Reworking a nanobody against a polysaccharide deacetylase

The target is a polysaccharide deacetylase from Candidatus Kaiserbacteria, possibly one domain of it.

Target sequence: MNSKGNYPNPKNSIKMIGSGKPAHLFGGKIPVTFGATYGFRAYTDSQSLSSGEVGFYIDEYDQGGNWISGKWLGGFTNKNVIDKAYAFTPTLESVKSIALQVYMTASSRGHVFIDNIEFFSR

Starting nanobody: QVQLVESGGGLVQTGGSLRLSCAASGRTDRIRIMGWFRQAPGKEREFVSSISWGGGRTFYANSVKGRFTISRDNAKNTVYLQMNSLKAEDTAVYYCAAALTPYGGLNDPDEYYYWGQGTQVTVSS

A model of the two together, with the target as the first chain:
Amino acid sequence: MNSKGNYPNPKNSIKMIGSGKPAHLFGGKIPVTFGATYGFRAYTDSQSLSSGEVGFYIDEYDQGGNWISGKWLGGFTNKNVIDKAYAFTPTLESVKSIALQVYMTASSRGHVFIDNIEFFSR
Amino acid sequence: QVQLVESGGGLVQTGGSLRLSCAASGRTDRIRIMGWFRQAPGKEREFVSSISWGGGRTFYANSVKGRFTISRDNAKNTVYLQMNSLKAEDTAVYYCAAALTPYGGLNDPDEYYYWGQGTQVTVSS
């Protein structure tokens, strides 16, 4: 459940459940060009999150598919329903692909729904 | 699934050295941080050291800085802990751990997803 969802194609609905351990959902790699800005949009329902944090993380990969670095885009620690876009520009010329990760901290309790994850380039 | 296997523990005298190894196998492509924790009898598990898989940044608990060195061999999916100038208070079971997201201070064991079975280090005078 919390490690599957739509991570090869992050457009589908996801339920992340707090269990006392960190939870991860990994999206598929998307080829990128240095200097270009990319966007992710998601509808997030954290109304049943009672503690902890759920948020979005970008993993950056080189030409060989090796992980270079990761960047935290932001998360939710409160009960909310929000439709939000995040922008990301590759941090180094060696970055050739990126992937979105949904991350739920070990301290998280309750659950979060994430829906309508969309990727777009500018 | 990831498996972590520690080796290199043993009995050593105060002032001596040991080198611990942790080999990762399985779906290792998602590991971002590997680290070492230790637990003495009756105490909580405590952070020792960690290393980022990208860029090779290293982190150390204050109690081991200058004595312990963490390193990695990405080709072998293996992390090493060189422990020098060992003290009685270093006696513990040492656990290798892996995290899939660099988040927070990296010293909270609850944020590490995969764990090894542990290797005993005993420092005697």

Every structure shown and every binding effect described here is computed, not measured.

1. According to the prediction, Arg30→Trp + Leu100→Lys + Asp110→Tyr makes the binder far worse at holding the target. In the starting design, our first incumbent, Arg30 in CDR1 packs on target Phe26, Leu100 in CDR3 packs on target His24 and Phe26, and Asp110 only grazes target Pro22 and Ala106. The model finds no reliable pose for the candidate, so there are no new contacts to read. One plausible factor is the charge that Lys brings to a greasy contact, but the three replacements can't be separated. The incumbent stays.

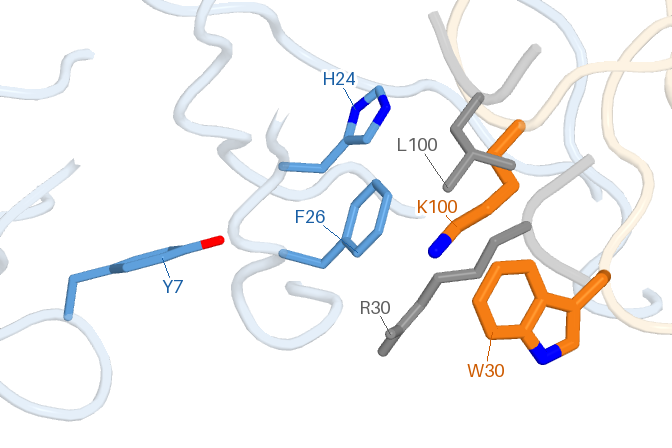
Close-up of Arg30→Trp and Leu100→Lys, old side chains gray and new ones orange, with target Tyr7, His24 and Phe26 in blue. Each close-up shows one of several predicted models, with close polar atoms joined by dashes; the discussion ignores those that don't recur across predictions.

2. Now, when it comes to Ser52→Asn + Pro102→Ala, predicted binding to the target gets better. In CDR2, Ser52 has only a glancing touch on target Trp67, while Asn52 packs against it. In CDR3, Ala102 keeps the backbone hydrogen bond to target Tyr57 and the packing on Trp67, but gives up Pro102's packing on Tyr57. Asn's longer side chain probably helps it reach Trp67, though the gain belongs to the pair. Both replacements carry forward into the new incumbent.

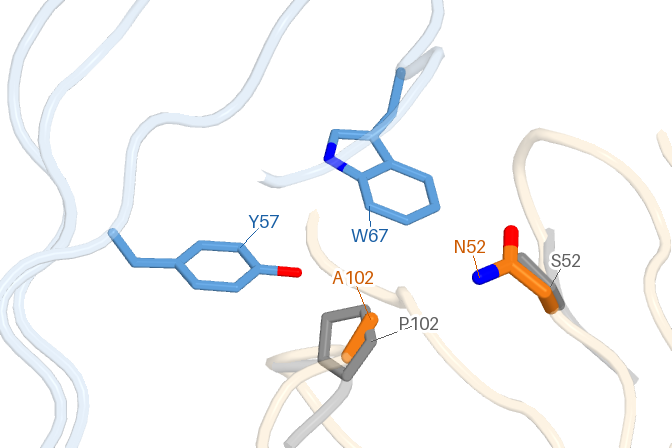
Close-up of Ser52→Asn and Pro102→Ala with target Tyr57 and Trp67.

3. The Arg57→Asn + Leu100→Gly + Thr101→Val variant is predicted to show weaker binding than the incumbent. Arg57, in CDR2, has no steady contact with the target, and neither does Asn57. Gly100 keeps the backbone hydrogen bond to target Gln101 but loses all of Leu's packing on His24 and Phe26. Val101 holds Thr's packing on target His24 and Tyr103 and adds Tyr57. The likeliest reason for the drop is that Gly has no side chain to fill Leu's place. Nothing carries forward.

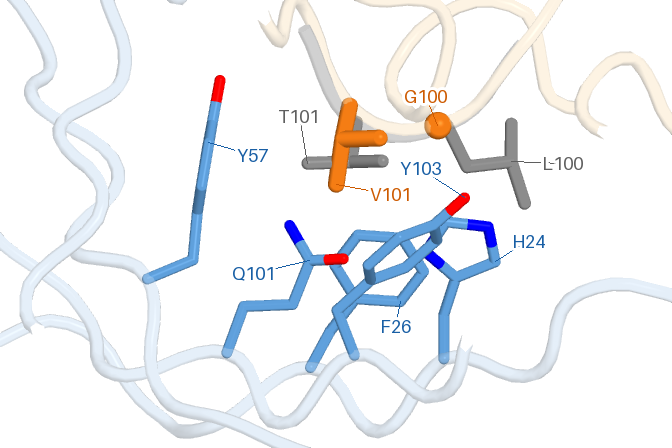
Close-up of Leu100→Gly and Thr101→Val with target His24, Phe26, Tyr57, Gln101 and Tyr103.

4. Next candidate: Gly55→Asn + Thr101→Val + Asp108→Asn; predicted class: affinity-enhancing. Val101 again packs on target His24, Tyr57 and Tyr103, where Thr reaches only His24 and Tyr103. Asn55 in CDR2 grazes target Ile68 just as Gly did, and position 108 in CDR3 has no steady contact before or after. The visible change is therefore at 101, where a greasy side chain plausibly suits the aromatic surroundings, but the trial doesn't isolate it. All three replacements join the incumbent.

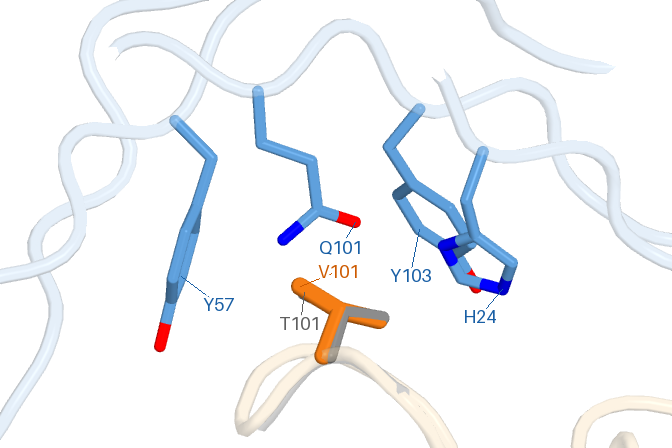
Close-up of Thr101→Val with target His24, Tyr57, Gln101 and Tyr103.

5. The likely effect of Arg32→Ile + Leu100→Trp is that predicted binding gets far weaker. In the incumbent, Arg32 in CDR1 forms a salt bridge with target Asp59, hydrogen-bonds to Tyr61 and packs on Trp67. Ile has no charge and cannot make that salt bridge, which probably matters. Trp100 is also much bulkier than Leu. The candidate has no dependable pose, so how the blame divides stays open. The incumbent is unchanged.

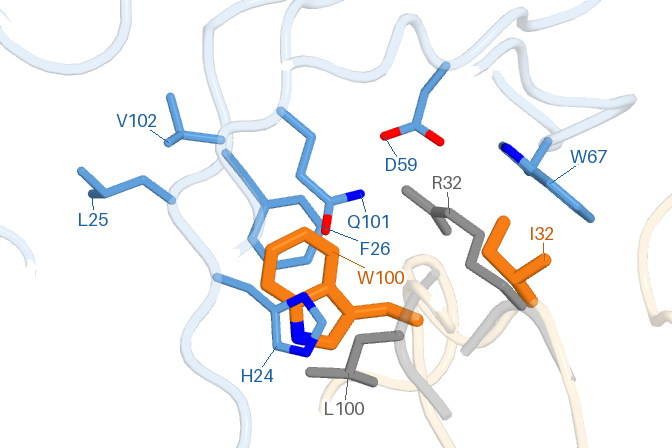
Close-up of Arg32→Ile and Leu100→Trp, the variant laid onto the earlier design's pose, with target His24, Leu25, Phe26, Asp59, Trp67, Gln101 and Val102.

6. According to the prediction, Tyr103→Trp + Glu111→Asp makes the binder no better or worse at holding the target. Both positions are in CDR3. Tyr103 packs on target Tyr57 and Trp72; Trp103 does too, and adds the target's own Tyr103. Asp111 keeps the hydrogen bond to target Tyr103 but loses Glu's packing on Thr105 and Ala106 and its hydrogen bond to Ala106's backbone. Neighboring Asp110 now packs on Ala106. These gains and losses may offset each other. The incumbent stays.

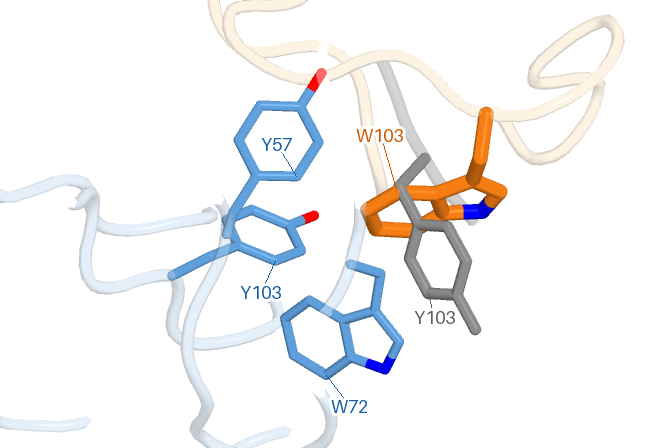
Close-up of Tyr103→Trp with target Tyr57, Trp72 and Tyr103.

7. Now, when it comes to Leu100→Phe + Ala102→Thr, predicted binding to the target gets worse. On paper, little is lost. Phe100 keeps Leu's packing on target His24 and Phe26 and the backbone hydrogen bond to Gln101. Thr102 keeps Ala's contacts and adds a side-chain hydrogen bond to target Tyr57. The one loss is binder Tyr113's packing on His24. That is a thin explanation, and the contacts don't settle which replacement hurts. Neither is kept.

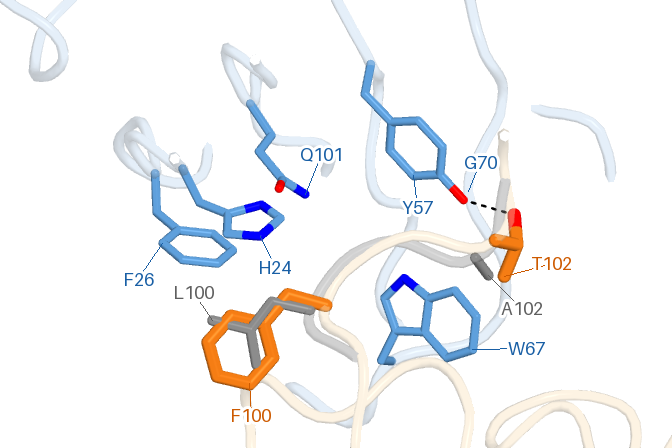
Close-up of Leu100→Phe and Ala102→Thr with target His24, Phe26, Tyr57, Trp67, Gly70 and Gln101.

8. The Leu100→Tyr variant is expected to show far weaker binding than the incumbent. This is a single replacement, so the predicted effect is its own. Tyr100 keeps every contact Leu made, with target His24, Phe26 and Gln101. The damage shows next door: Val101 no longer packs on His24, and Ala102 loses both its backbone hydrogen bond to Tyr57 and its packing on Trp67. Perhaps the larger side chain pushes its neighbors out of place. Leu100 stays.

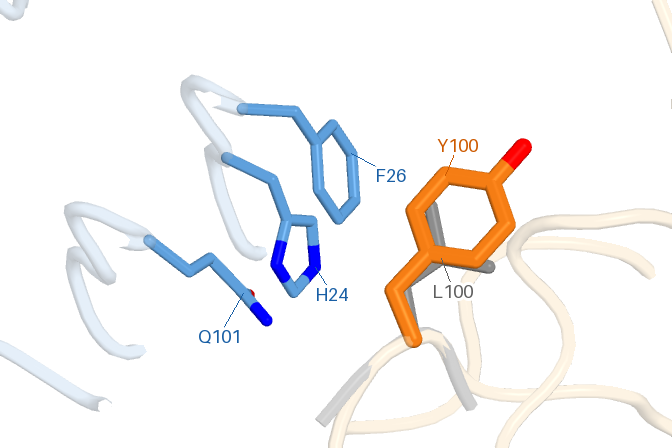
Close-up of Leu100→Tyr with target His24, Phe26 and Gln101.

9. Next candidate: Arg32→Pro + Ala102→Lys + Glu111→His; predicted class: strongly affinity-reducing. Three working positions change together. Arg32 holds target Asp59, Tyr61 and Trp67; Ala102 sits on Trp67 and bonds through its backbone to Tyr57; Glu111 contacts Tyr103, Thr105 and Ala106. No trustworthy pose emerges. Pro, like Ile earlier, cannot replace Arg's charge opposite Asp59, which is a reasonable suspect but not a proven one. The incumbent stays.

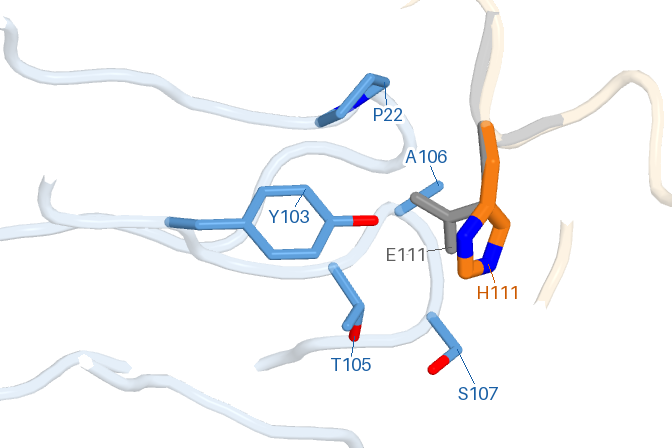
Close-up of Glu111→His, the variant laid onto the earlier design's pose, with target Pro22, Tyr103, Thr105, Ala106 and Ser107.

10. The likely effect of Leu100→Met + Val101→Tyr + Tyr113→Met is that predicted binding gets far weaker. In the incumbent, Leu100 packs on target His24 and Phe26, Val101 on His24, Tyr57 and Tyr103, and Tyr113, late in CDR3, on Pro22 and His24. The candidate's pose is too uncertain to show what replaces these contacts. Tyr is much larger than Val, so crowding at 101 is possible. None of the three is kept.

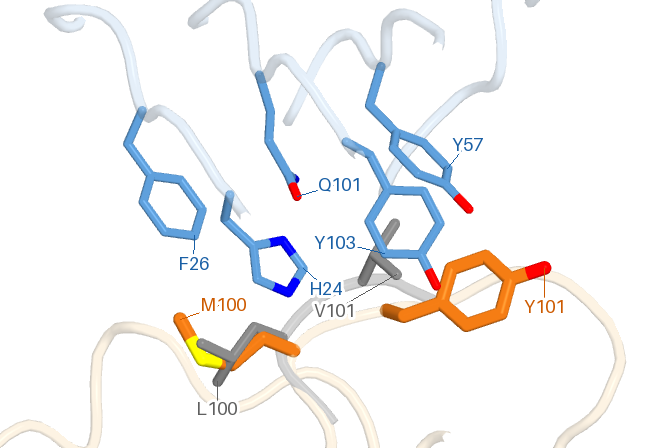
Close-up of Leu100→Met and Val101→Tyr with target His24, Phe26, Tyr57, Gln101 and Tyr103.

11. According to the prediction, Asn52→Leu + Val101→Phe + Glu111→Gly makes the binder far worse at holding the target. Asn52 had been packing on target Trp67, Val101 on His24, Tyr57 and Tyr103, and Glu111 had been bonding to Tyr103 and to Ala106's backbone. Again the model commits to no pose. Phe, like Tyr before it, puts a bulky ring where Val sits, and that may be part of the trouble. The incumbent stands.

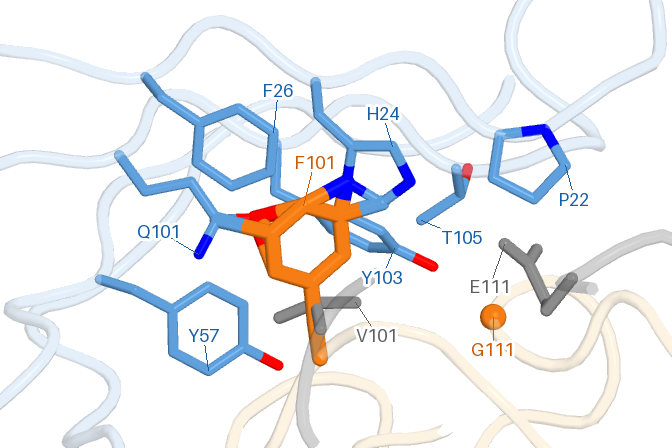
Close-up of Val101→Phe and Glu111→Gly with target Pro22, His24, Phe26, Tyr57, Gln101, Tyr103 and Thr105.

12. Now, when it comes to Gly54→Met + Val101→Asn + Asp110→Met, predicted binding to the target gets far worse. Met54, in CDR2, packs on target Trp67 and Ile68, which Gly merely grazed. Yet Asn52, Trp53 and Ala102 all lose their packing on Trp67. Asn101 gains a hydrogen bond to Gln101 but drops His24, and Met110 makes only light touches. Met54 may be crowding the others off Trp67. The incumbent is unchanged.

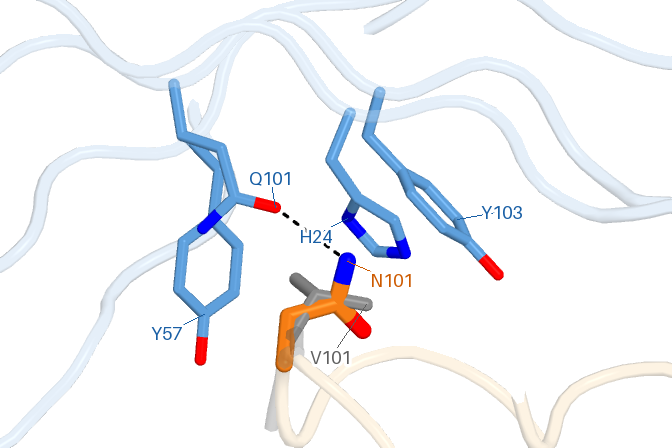
Close-up of Val101→Asn with target His24, Tyr57, Gln101 and Tyr103.

13. The Asn52→Ile + Trp53→Val + Ala102→Pro variant is predicted to show weaker binding than the incumbent. Ile52 still packs on target Trp67, but Val53 hardly reaches it, where Trp53 packed firmly. Pro102 regains packing on Tyr57 and loses the backbone hydrogen bond to it, while Val101 lets go of Tyr57. Losing a large aromatic side chain opposite Trp67 is a likely contributor. Nothing carries forward.

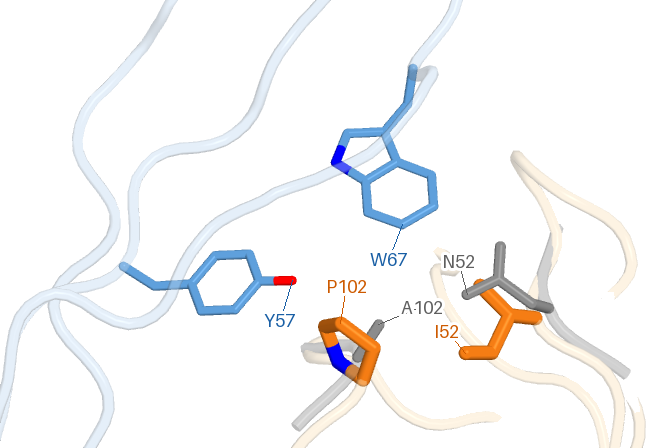
Close-up of Asn52→Ile and Ala102→Pro with target Tyr57 and Trp67.

14. Next candidate: Gly54→Ala + Leu100→Pro + Tyr103→Trp; predicted class: strongly affinity-reducing. Gly54 only brushes target Trp67 and Ile68, while Leu100 and Tyr103 are both well engaged, the first with His24, Phe26 and Gln101, the second with Tyr57 and Trp72. There is no confident model of the candidate. Trp103 appeared earlier in a neutral pair, so suspicion leans toward the stiff Pro100, without proof. The incumbent stays.

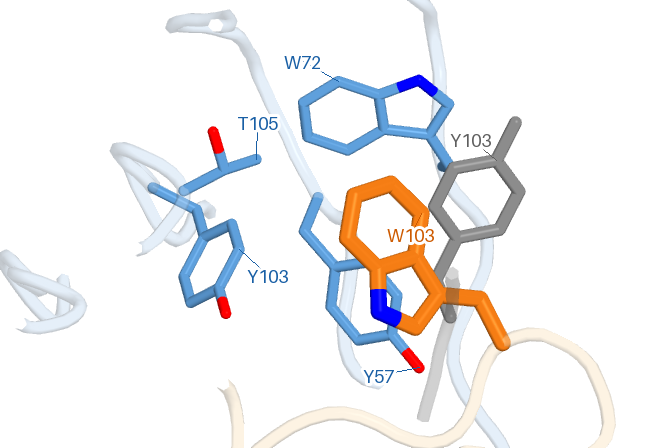
Close-up of Tyr103→Trp with target Tyr57, Trp72, Tyr103 and Thr105.

15. The likely effect of Leu100→Ser + Glu111→Ile is that predicted binding gets weaker. Ser100 hydrogen-bonds to target His24 and Gln101 but no longer packs on His24 or Phe26. Ile111 keeps only a backbone hydrogen bond to Tyr103. Asp110 gains hydrogen bonds to Thr105 and Ala106, while Val101, Ala102 and binder Tyr103 each lose some packing. The new polar contacts apparently don't make up for the lost greasy ones. The incumbent remains.

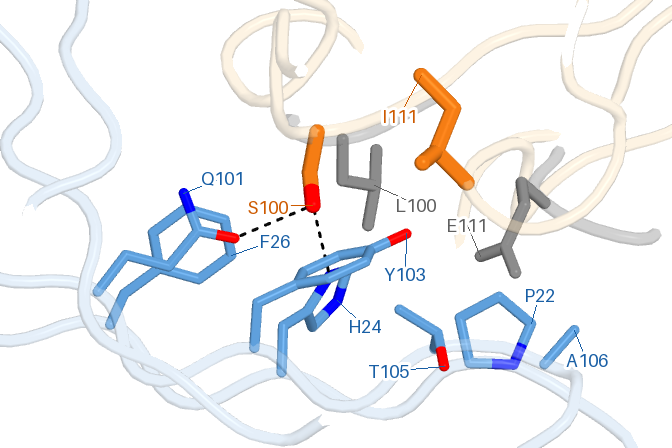
Close-up of Leu100→Ser and Glu111→Ile with target Pro22, His24, Phe26, Gln101, Tyr103, Thr105 and Ala106.

16. According to the prediction, Ala102→Val + Tyr103→Trp makes the binder worse at holding the target. Val102 keeps Ala's contacts with target Tyr57 and Trp67. Trp103, however, now just skims target Tyr103 and loses Tyr57 and Trp72. Asn52 also comes off Trp67, and Glu111 off Thr105. Val's extra bulk beside Trp103 may disturb the fit, though the pair can't be untangled. Neither is kept.

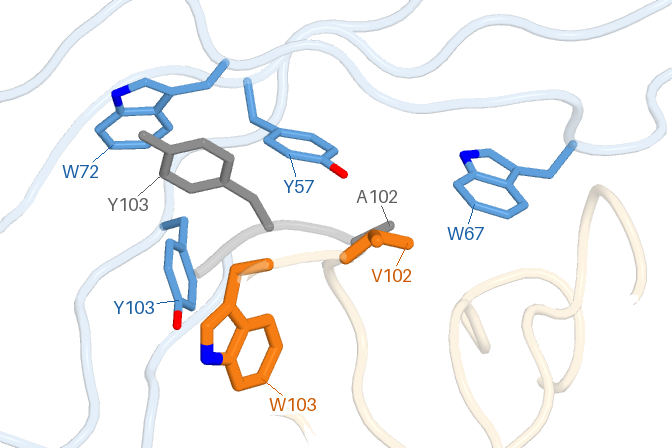
Close-up of Ala102→Val and Tyr103→Trp with target Tyr57, Trp67, Trp72 and Tyr103.

17. Now, when it comes to Glu111→Leu, predicted binding to the target gets better. It is a lone replacement, so the credit is its own. The contacts don't explain it: Leu111 only grazes target Pro22 and Tyr103, giving up Glu's hydrogen bonds to Tyr103 and Ala106's backbone and its packing on Thr105 and Ala106. The one visible gain is Asp110 packing on Ala106. Leu111 joins the incumbent.

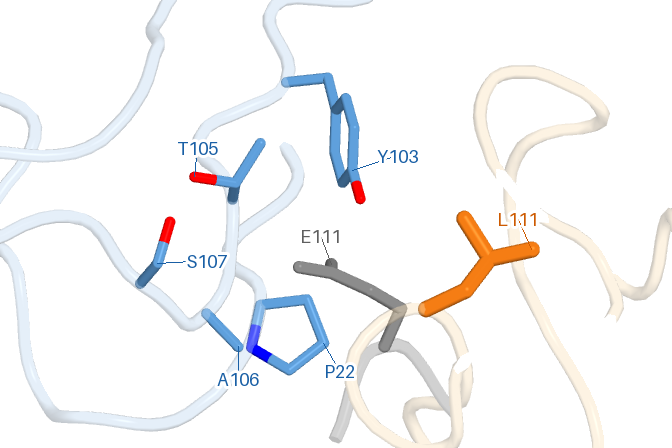
Close-up of Glu111→Leu with target Pro22, Tyr103, Thr105, Ala106 and Ser107.

That last incumbent is the overall best, predicted to bind far more strongly than the start. It carries Ser52→Asn, Gly55→Asn, Thr101→Val, Pro102→Ala, Asp108→Asn and Glu111→Leu.

Final design: QVQLVESGGGLVQTGGSLRLSCAASGRTDRIRIMGWFRQAPGKEREFVSSINWGNGRTFYANSVKGRFTISRDNAKNTVYLQMNSLKAEDTAVYYCAAALVAYGGLNNPDLYYYWGQGTQVTVSS

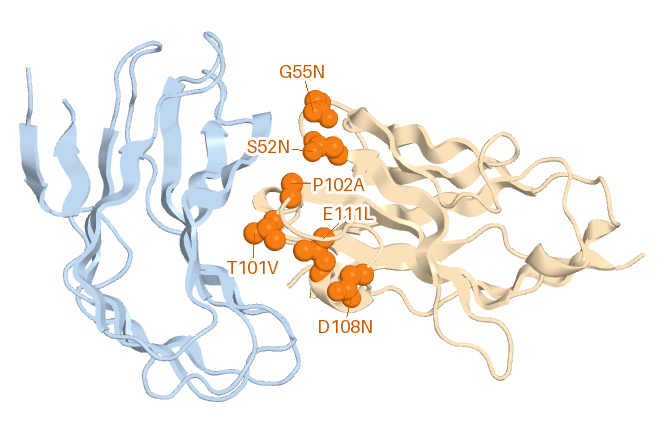
The whole final complex, target pale blue and binder pale orange, with the side chains that differ from the start as orange spheres.

So what does this target want from a binder? The predictions favor Leu at 100, packed on target His24 and Phe26. Every replacement tried there comes with a predicted loss, and Tyr does so alone, even while keeping Leu's contacts. Beside it, they favor a compact, greasy Val at 101, among His24, Tyr57 and Tyr103; Tyr, Phe and Asn appear only in losing groups. At 102, small Ala looks best, again from grouped evidence.

Around target Trp67, the predictions favor Asn52 and Trp53 for packing, and Arg32 for its salt bridge with Asp59. Both uncharged replacements at 32 sit in candidates that fall far behind. Gly54 is best left small, as far as grouped trials can tell. At 103, an aromatic side chain serves Tyr57 and Trp72; Trp is tolerated in one pairing but never improves on Tyr.

Position 111 is a caution. Leu is predicted to win there on its own with fewer contacts than Glu, so a longer contact list doesn't guarantee a better prediction. What the predictions say to avoid, then, is bulk at 100 and 101, polar swaps for greasy packing, and loss of the charge at 32.